Reshaping a nanobody against RsfS

A phenylalanine on a target helix, ringed by nanobody side chains, was the most distinctive residue of this site. The target was ribosomal silencing factor RsfS from Clostridia, possibly one domain of it. All structures and binding outcomes here were computational estimates, and none was measured.

Target sequence: MTSLDMTKKIASVLDAKKAQDIKAIRISKVTSIADYFIIASATNTTQVKALADEVEDQMTKLGYEPKAVEGYVSASWIVLDYYDVIVHIFCGDIREFYSLERLWSDGDSVDLSDVLTED

Starting nanobody: QVQLVESGGGLVQAGGSLRLSCAASESLSSFDVMGWFRQAPGPEREFVATILLDGDRTYYRNSVKGRFTISRDNAKNTVYLQMNNMKPEDTAVYYCAAVIYDRRRFIPEKLYWGQGTQVTVSS

Modelled complex:
Amino acid sequence: MTSLDMTKKIASVLDAKKAQDIKAIRISKVTSIADYFIIASATNTTQVKALADEVEDQMTKLGYEPKAVEGYVSASWIVLDYYDVIVHIFCGDIREFYSLERLWSDGDSVDLSDVLTED
Amino acid sequence: QVQLVESGGGLVQAGGSLRLSCAASESLSSFDVMGWFRQAPGPEREFVATILLDGDRTYYRNSVKGRFTISRDNAKNTVYLQMNNMKPEDTAVYYCAAVIYDRRRFIPEKLYWGQGTQVTVSS
Repeated sequence: MTSLDMTKKIASVLDAKKAQDIKAIRISKVTSIADYFIIASATNTTQVKALADEVEDQMTKLGYEPKAVEGYVSASWIVLDYYDVIVHIFCGDIREFYSLERLWSDGDSVDLSDVLTED
Repeated sequence: QVQLVESGGGLVQAGGSLRLSCAASESLSSFDVMGWFRQAPGPEREFVATILLDGDRTYYRNSVKGRFTISRDNAKNTVYLQMNNMKPEDTAVYYCAAVIYDRRRFIPEKLYWGQGTQVTVSS
């Protein structure tokens, strides 16, 4: 699947698992590291781990394994590196301090309306 | 090794003002983000304010927006938190934090902390 398709699949998985404030940014014109960031929040570290586990499980079923998983033990910020797609899951308001979506605001916001459910 | 040293804490009456300072052992241009957290009695530090060091963009926790201002002085390698119209709920230990992103990897544990400074707001 394309990196955009993967981004939207992961966003739908996070949404189904009740992640908060799911955003995606196309960063391919800003950096060569990856094509997309996906950023989501959870209210506690247990939920952060559950989101990361569900993303990894669903992606494995589609035949994709991450290159790396960072921060899983503390779960204040978990990174799932799928090569061209980087998943960031934050606990609580630490997302605001790290400001990843603001630092990469020169990237293009991805329209996720076709994969996110209403409240 | 990176060191962050807070100063300026103390006792203030409700409605008063304090200015916190965070002196870094390195140039501020070495960091991607600096900011402030606080810890009241309880298990978690809460975000207060952040400044993006590629420019001067600032962001605040909603409960302090309009009352607190984060700023920097590059010549002194110092980030400030100006706290105005202080309330008893602002009572906490305030911590300076800084992060350097490895742009090849996004490693969550590369975060530097100061030792904290106590701020007490009497009613």

Numbering ran sequentially along each chain, not by an antibody scheme. That phenylalanine, the target's Phe97, met the binder's framework and all three CDR loops. CDR2 also reached the target's Arg102 and Leu103, while CDR3 lay across its Glu70, Trp77 and Tyr98. Each variant was made from the current lead, initially the starting nanobody, and compared with it.

1. L52F with P108K was predicted to be very harmful. The binder's Leu52 had rested on the target's Leu103, and its Pro108 on the target's Glu70, Gly71 and Trp77. No reliable pose emerged, so neither swap could be singled out, and both were dropped.

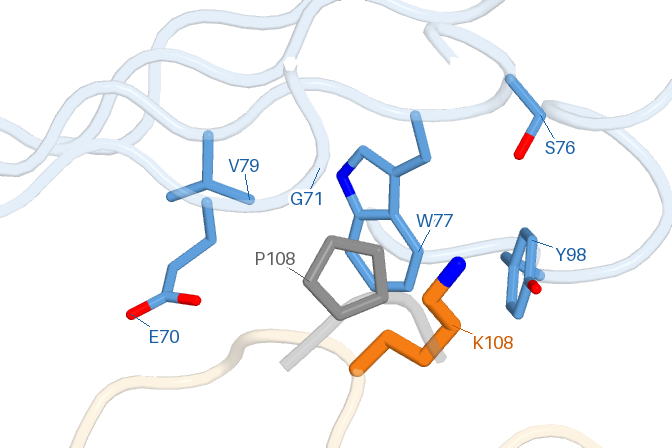
P108K near the target's Glu70, Gly71 and Trp77, with the old side chain gray, the new one orange and target residues blue. Throughout, dashed lines are the polar contacts of just the one model drawn; the text goes by what most predictions agree on, which may be fewer bonds.

2. Y101S raised predicted affinity and gave a new lead. In CDR3, Tyr101 had touched the target's Trp77, Tyr98, Leu100 and Leu103, whereas serine made no lasting contact. The binder's Arg61 also lost its salt bridge to the target's Asp93. However, the binder's Asp32 and Val33 now reached the target's Tyr98, Asp32 with a hydrogen bond, so removing the ring may have let CDR1 settle closer.

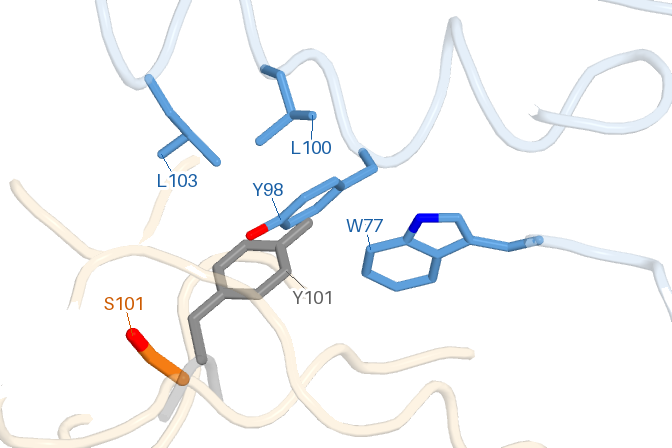
Y101S beside the target's Trp77, Tyr98, Leu100 and Leu103.

3. D54E with V99T was expected to make a much weaker binder and was discarded. Asp54 in CDR2 had only grazed the target's Leu103, while Val99 in CDR3 had sat against the target's Trp77, Phe97 and Tyr98. The variant could not be placed reliably. A hydroxyl among those rings may have been costly, but neither swap was tested alone.

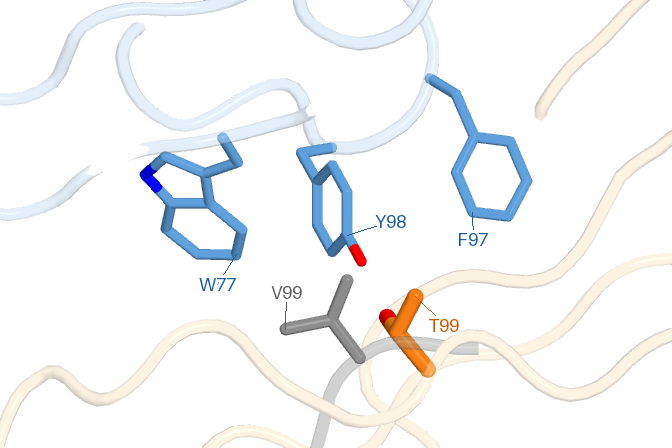
V99T among the target's Trp77, Phe97 and Tyr98.

4. L111S lowered predicted affinity sharply, so leucine stayed. This CDR3 residue had covered the target's Ile94 and Phe97, and with serine no dependable pose was found. A small polar side chain probably left that greasy patch poorly covered.

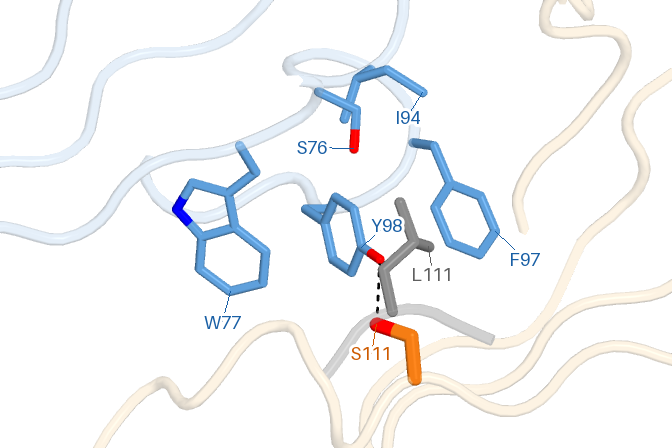
L111S near the target's Ile94 and Phe97.

5. T50E was predicted to be harmless but no help, and was not kept. Thr50 in CDR2 had hydrogen-bonded to the backbone of the target's Phe97. Glutamate still touched that residue but traded the bond for a salt bridge to the target's Arg102, and the two may have roughly balanced.

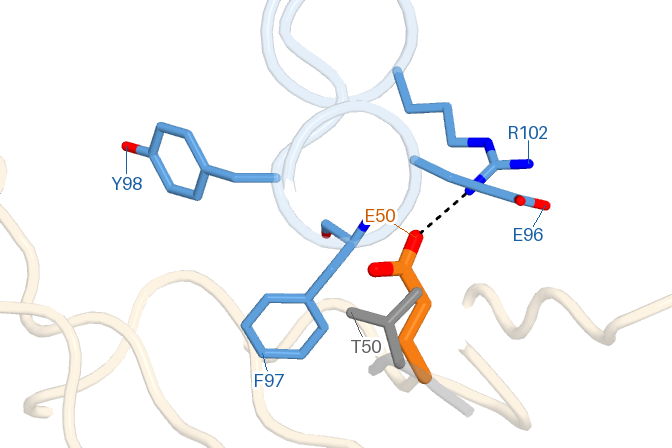
T50E beside the target's Phe97 and Arg102.

6. L52F with A98L left predicted affinity about level, and the lead stood. The binder's Phe52 met the target's Arg102 and Leu103 just as leucine had, while its residue 98 still only brushed the target's Phe97. The added bulk found no new partners. Since Phe52 was tolerated here, P108K became the likelier cause of the first variant's result.

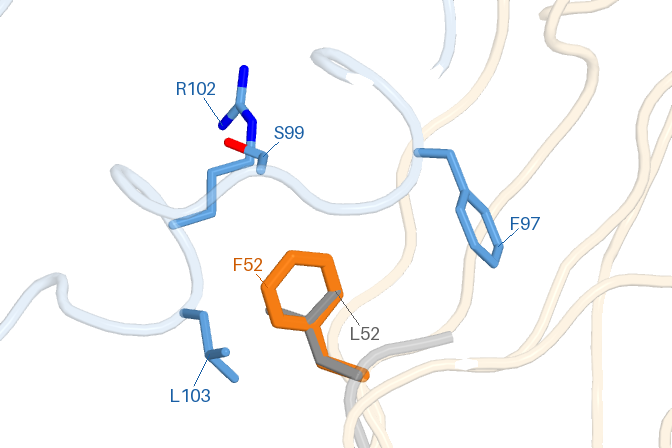
L52F next to the target's Arg102 and Leu103.

7. Y59W was expected to give a stronger binder and was carried forward. Tyr59 in CDR2 had leaned on the target's Arg102 alone. Tryptophan spread across the target's Ser99, Arg102 and Leu103 and hydrogen-bonded to the backbone at Glu96 and Phe97. Its broader ring and NH donor apparently suited this edge, outweighing small packing losses elsewhere.

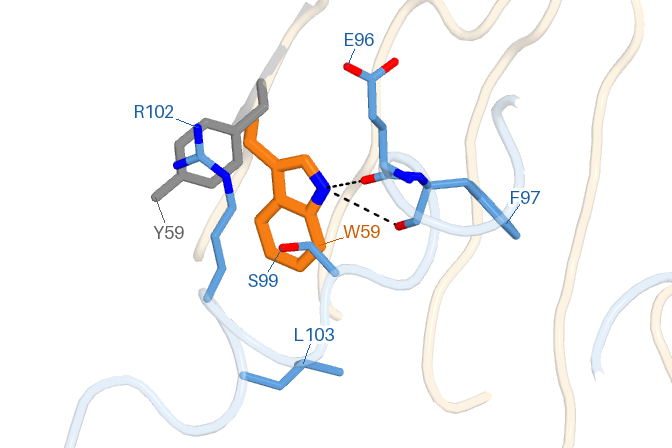
Y59W with the target's Glu96, Phe97, Ser99, Arg102 and Leu103.

8. A97M with I107N, both in CDR3, was predicted to be harmful and was set aside. Methionine touched the target's Phe97 as alanine had, but the binder's Val99 lost that contact. Asn107 only skimmed the target's Glu70, where isoleucine had packed. Crowding or looser packing could have been responsible.

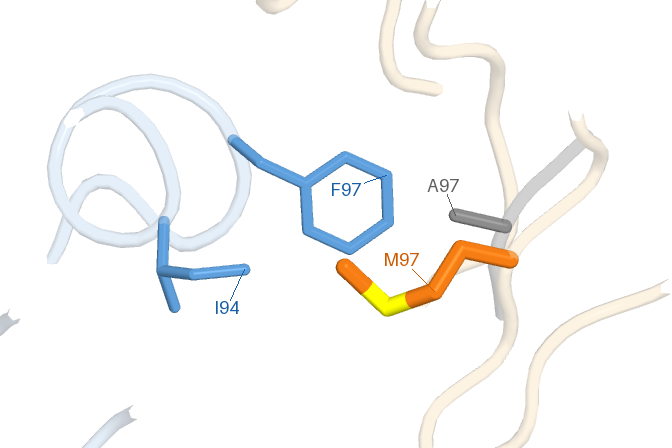
A97M near the target's Ile94 and Phe97.

9. With F106P and I107S, predicted affinity was higher, and both entered the lead. The binder's Phe106 had touched the target's Ile33, Phe37 and Trp104; proline instead nestled among the target's Phe37, Trp77, His88, Tyr98 and Leu100. Ser107 replaced packing on the target's Glu70 with a hydrogen bond, and the binder's Arg105 reached the target's Val79 and Asp81. The loop seemed better seated, though this variant could not divide the credit.

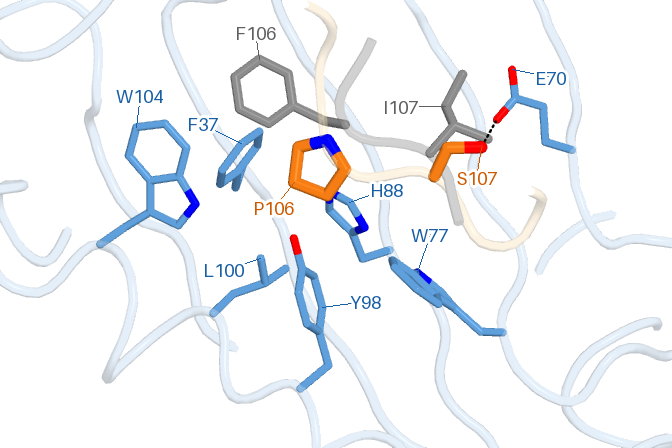
F106P and I107S with the target's Phe37, Glu70, Trp77, His88, Tyr98 and Leu100.

10. S107V gave a lower predicted affinity, so serine remained. Valine could not hydrogen-bond to the target's Glu70 and scarcely reached its Trp77, while the binder's Arg105 came away from the target's Val79, Asp81 and Ile86. This suggested that the small hydroxyl side chain helped position the loop.

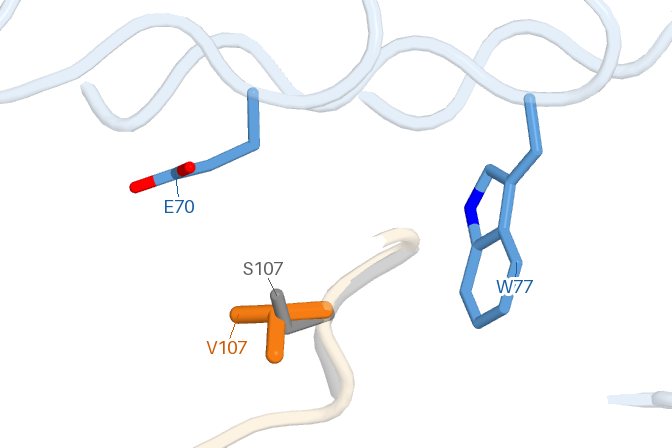
S107V beside the target's Glu70 and Trp77.

11. S101Y with L111F was predicted to be helpful and became the current lead. The restored Tyr101, like serine, held no steady contact. The binder's Leu111 had by now only grazed the target's Ile94 and Phe97, whereas phenylalanine pressed on both and on Trp77. The contacts pointed to the ring at 111, although that swap was not isolated.

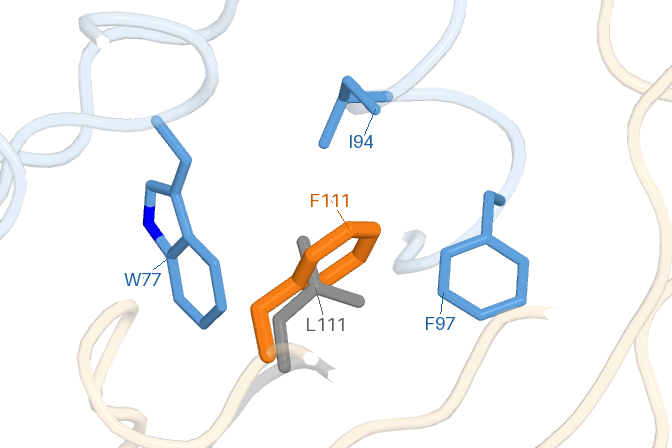
L111F among the target's Trp77, Ile94 and Phe97.

12. P106F was expected to yield a far weaker binder and was rejected. Phenylalanine kept the target's Phe37 and His88 but exchanged Trp77, Tyr98 and Leu100 for Ile33, Val79 and Ile86. The binder's Arg105 also lost its salt bridge to the target's Glu70. The original ring apparently fitted the remodelled loop much less well than compact proline.

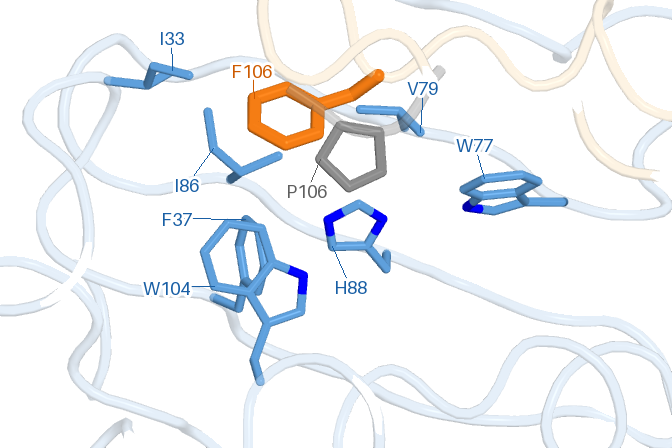
P106F with the target's Ile33, Phe37, Trp77, Val79, Ile86 and His88.

13. Predicted affinity fell steeply with P106G, and proline was retained. No convincing pose replaced its fit in the target's largely aromatic pocket. Glycine offers neither a side chain nor backbone rigidity, and either loss may have mattered.

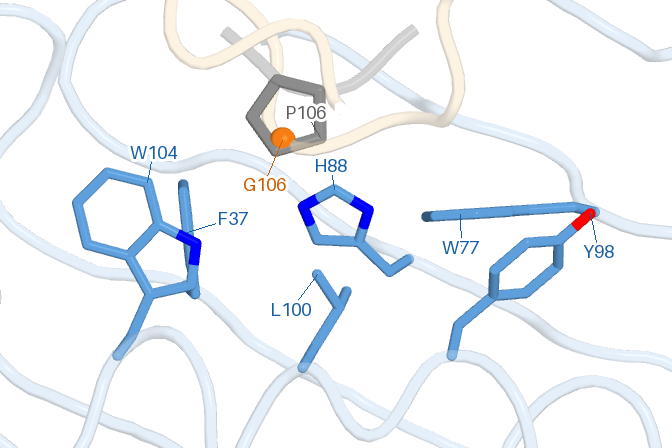
P106G near the target's Phe37, Trp77, His88, Tyr98 and Leu100.

14. P108I with F111L was predicted to be strongly harmful, and neither was kept. Ile108 held the target's Gly71 and Trp77 but lost proline's contacts with Glu70 and Val79. Leu111 gave up the target's Trp77 and Ile94 while keeping Phe97 and adding Tyr98. The binder's Tyr101 returned to the target's Tyr98 as CDR1 left it, suggesting a wider shift in the fit.

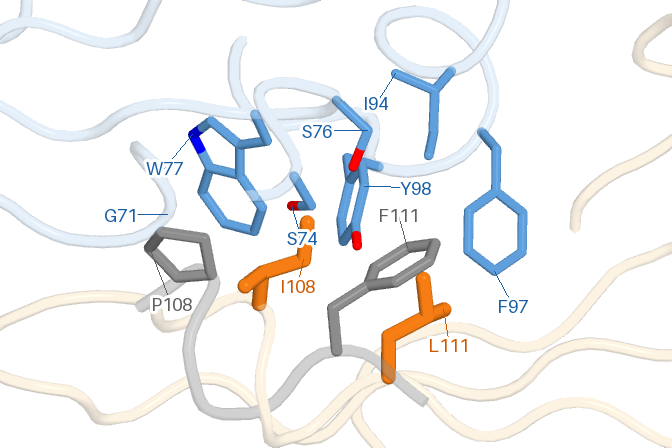
P108I and F111L with the target's Gly71, Trp77, Ile94, Phe97 and Tyr98.

15. P108I alone also made predicted affinity much lower, leaving the lead unchanged. Proline's seat on the target's Glu70, Gly71, Trp77 and Val79 gave way to no trustworthy pose. This swap could thus have accounted for the previous loss. Since both lysine and hydrophobic isoleucine fared poorly here, proline's shape and backbone restraint were probably what counted.

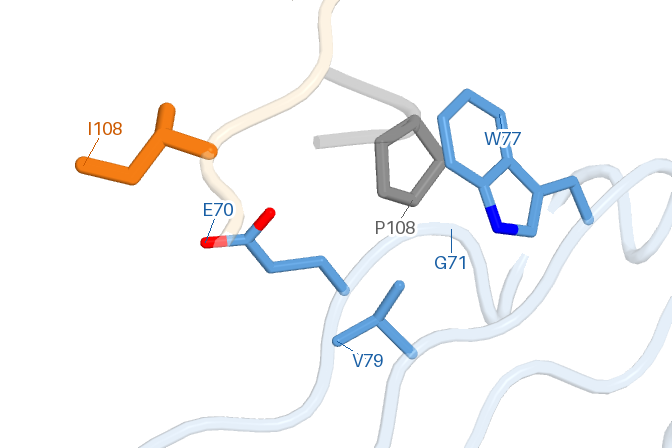
P108I laid onto the earlier design's pose, near the target's Glu70, Gly71, Trp77 and Val79.

16. G35S was expected to weaken binding greatly and was not adopted. Gly35 in CDR1 had lain just within reach of the target's Phe97, and the serine variant had no well-defined pose. Glycine may have mattered by leaving room for the ring.

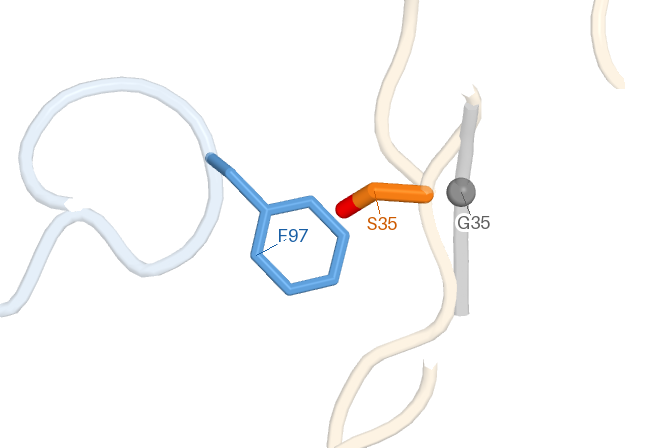
G35S laid onto the earlier design's pose, beside the target's Phe97.

17. G35H was likewise predicted to be very harmful, so glycine stayed. Again no reliable pose emerged to replace the light contact with the target's Phe97. Small and large side chains had both fared badly, consistent with a lack of space or a need for glycine's backbone flexibility.

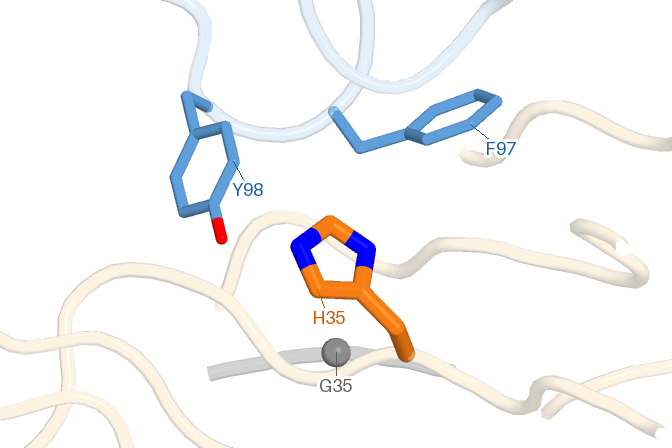
G35H near the target's Phe97 and Tyr98.

The best design was variant 11, which differed from the start by Y59W, F106P, I107S and L111F, with position 101 back to tyrosine. Its modelled interface was confident, and it was expected to be a far stronger binder than the starting nanobody.

Final nanobody: QVQLVESGGGLVQAGGSLRLSCAASESLSSFDVMGWFRQAPGPEREFVATILLDGDRTWYRNSVKGRFTISRDNAKNTVYLQMNNMKPEDTAVYYCAAVIYDRRRPSPEKFYWGQGTQVTVSS

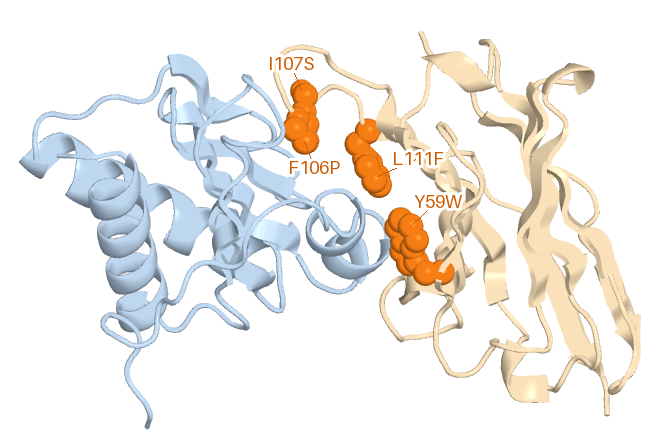
The whole final complex, with the target pale blue, the binder pale orange and side chains that differ from the start as orange spheres.

The predictions favored a snug, mostly hydrophobic cradle for the target's Phe97, built from the binder's Val33, Phe37, Phe47, Thr50 and Ala97. They also favored glycine at binder position 35 and a large nonpolar side chain at 111, where phenylalanine spanned the target's Trp77, Ile94 and Phe97. At the edge, the binder's Trp59 supplied a broad ring and a hydrogen bond to the target's backbone.

In CDR3, the predictions favored prolines at 106 and 108, both against the target's Trp77, with serine between them bonding to the target's Glu70. The binder's Arg61, Arg104 and Arg105 matched the target's acidic Asp93, Glu70 and Asp81. The changes to avoid were replacing either proline, adding a side chain at 35, putting valine at 107 or serine at 111, and, less certainly, making the binder's Val99 polar.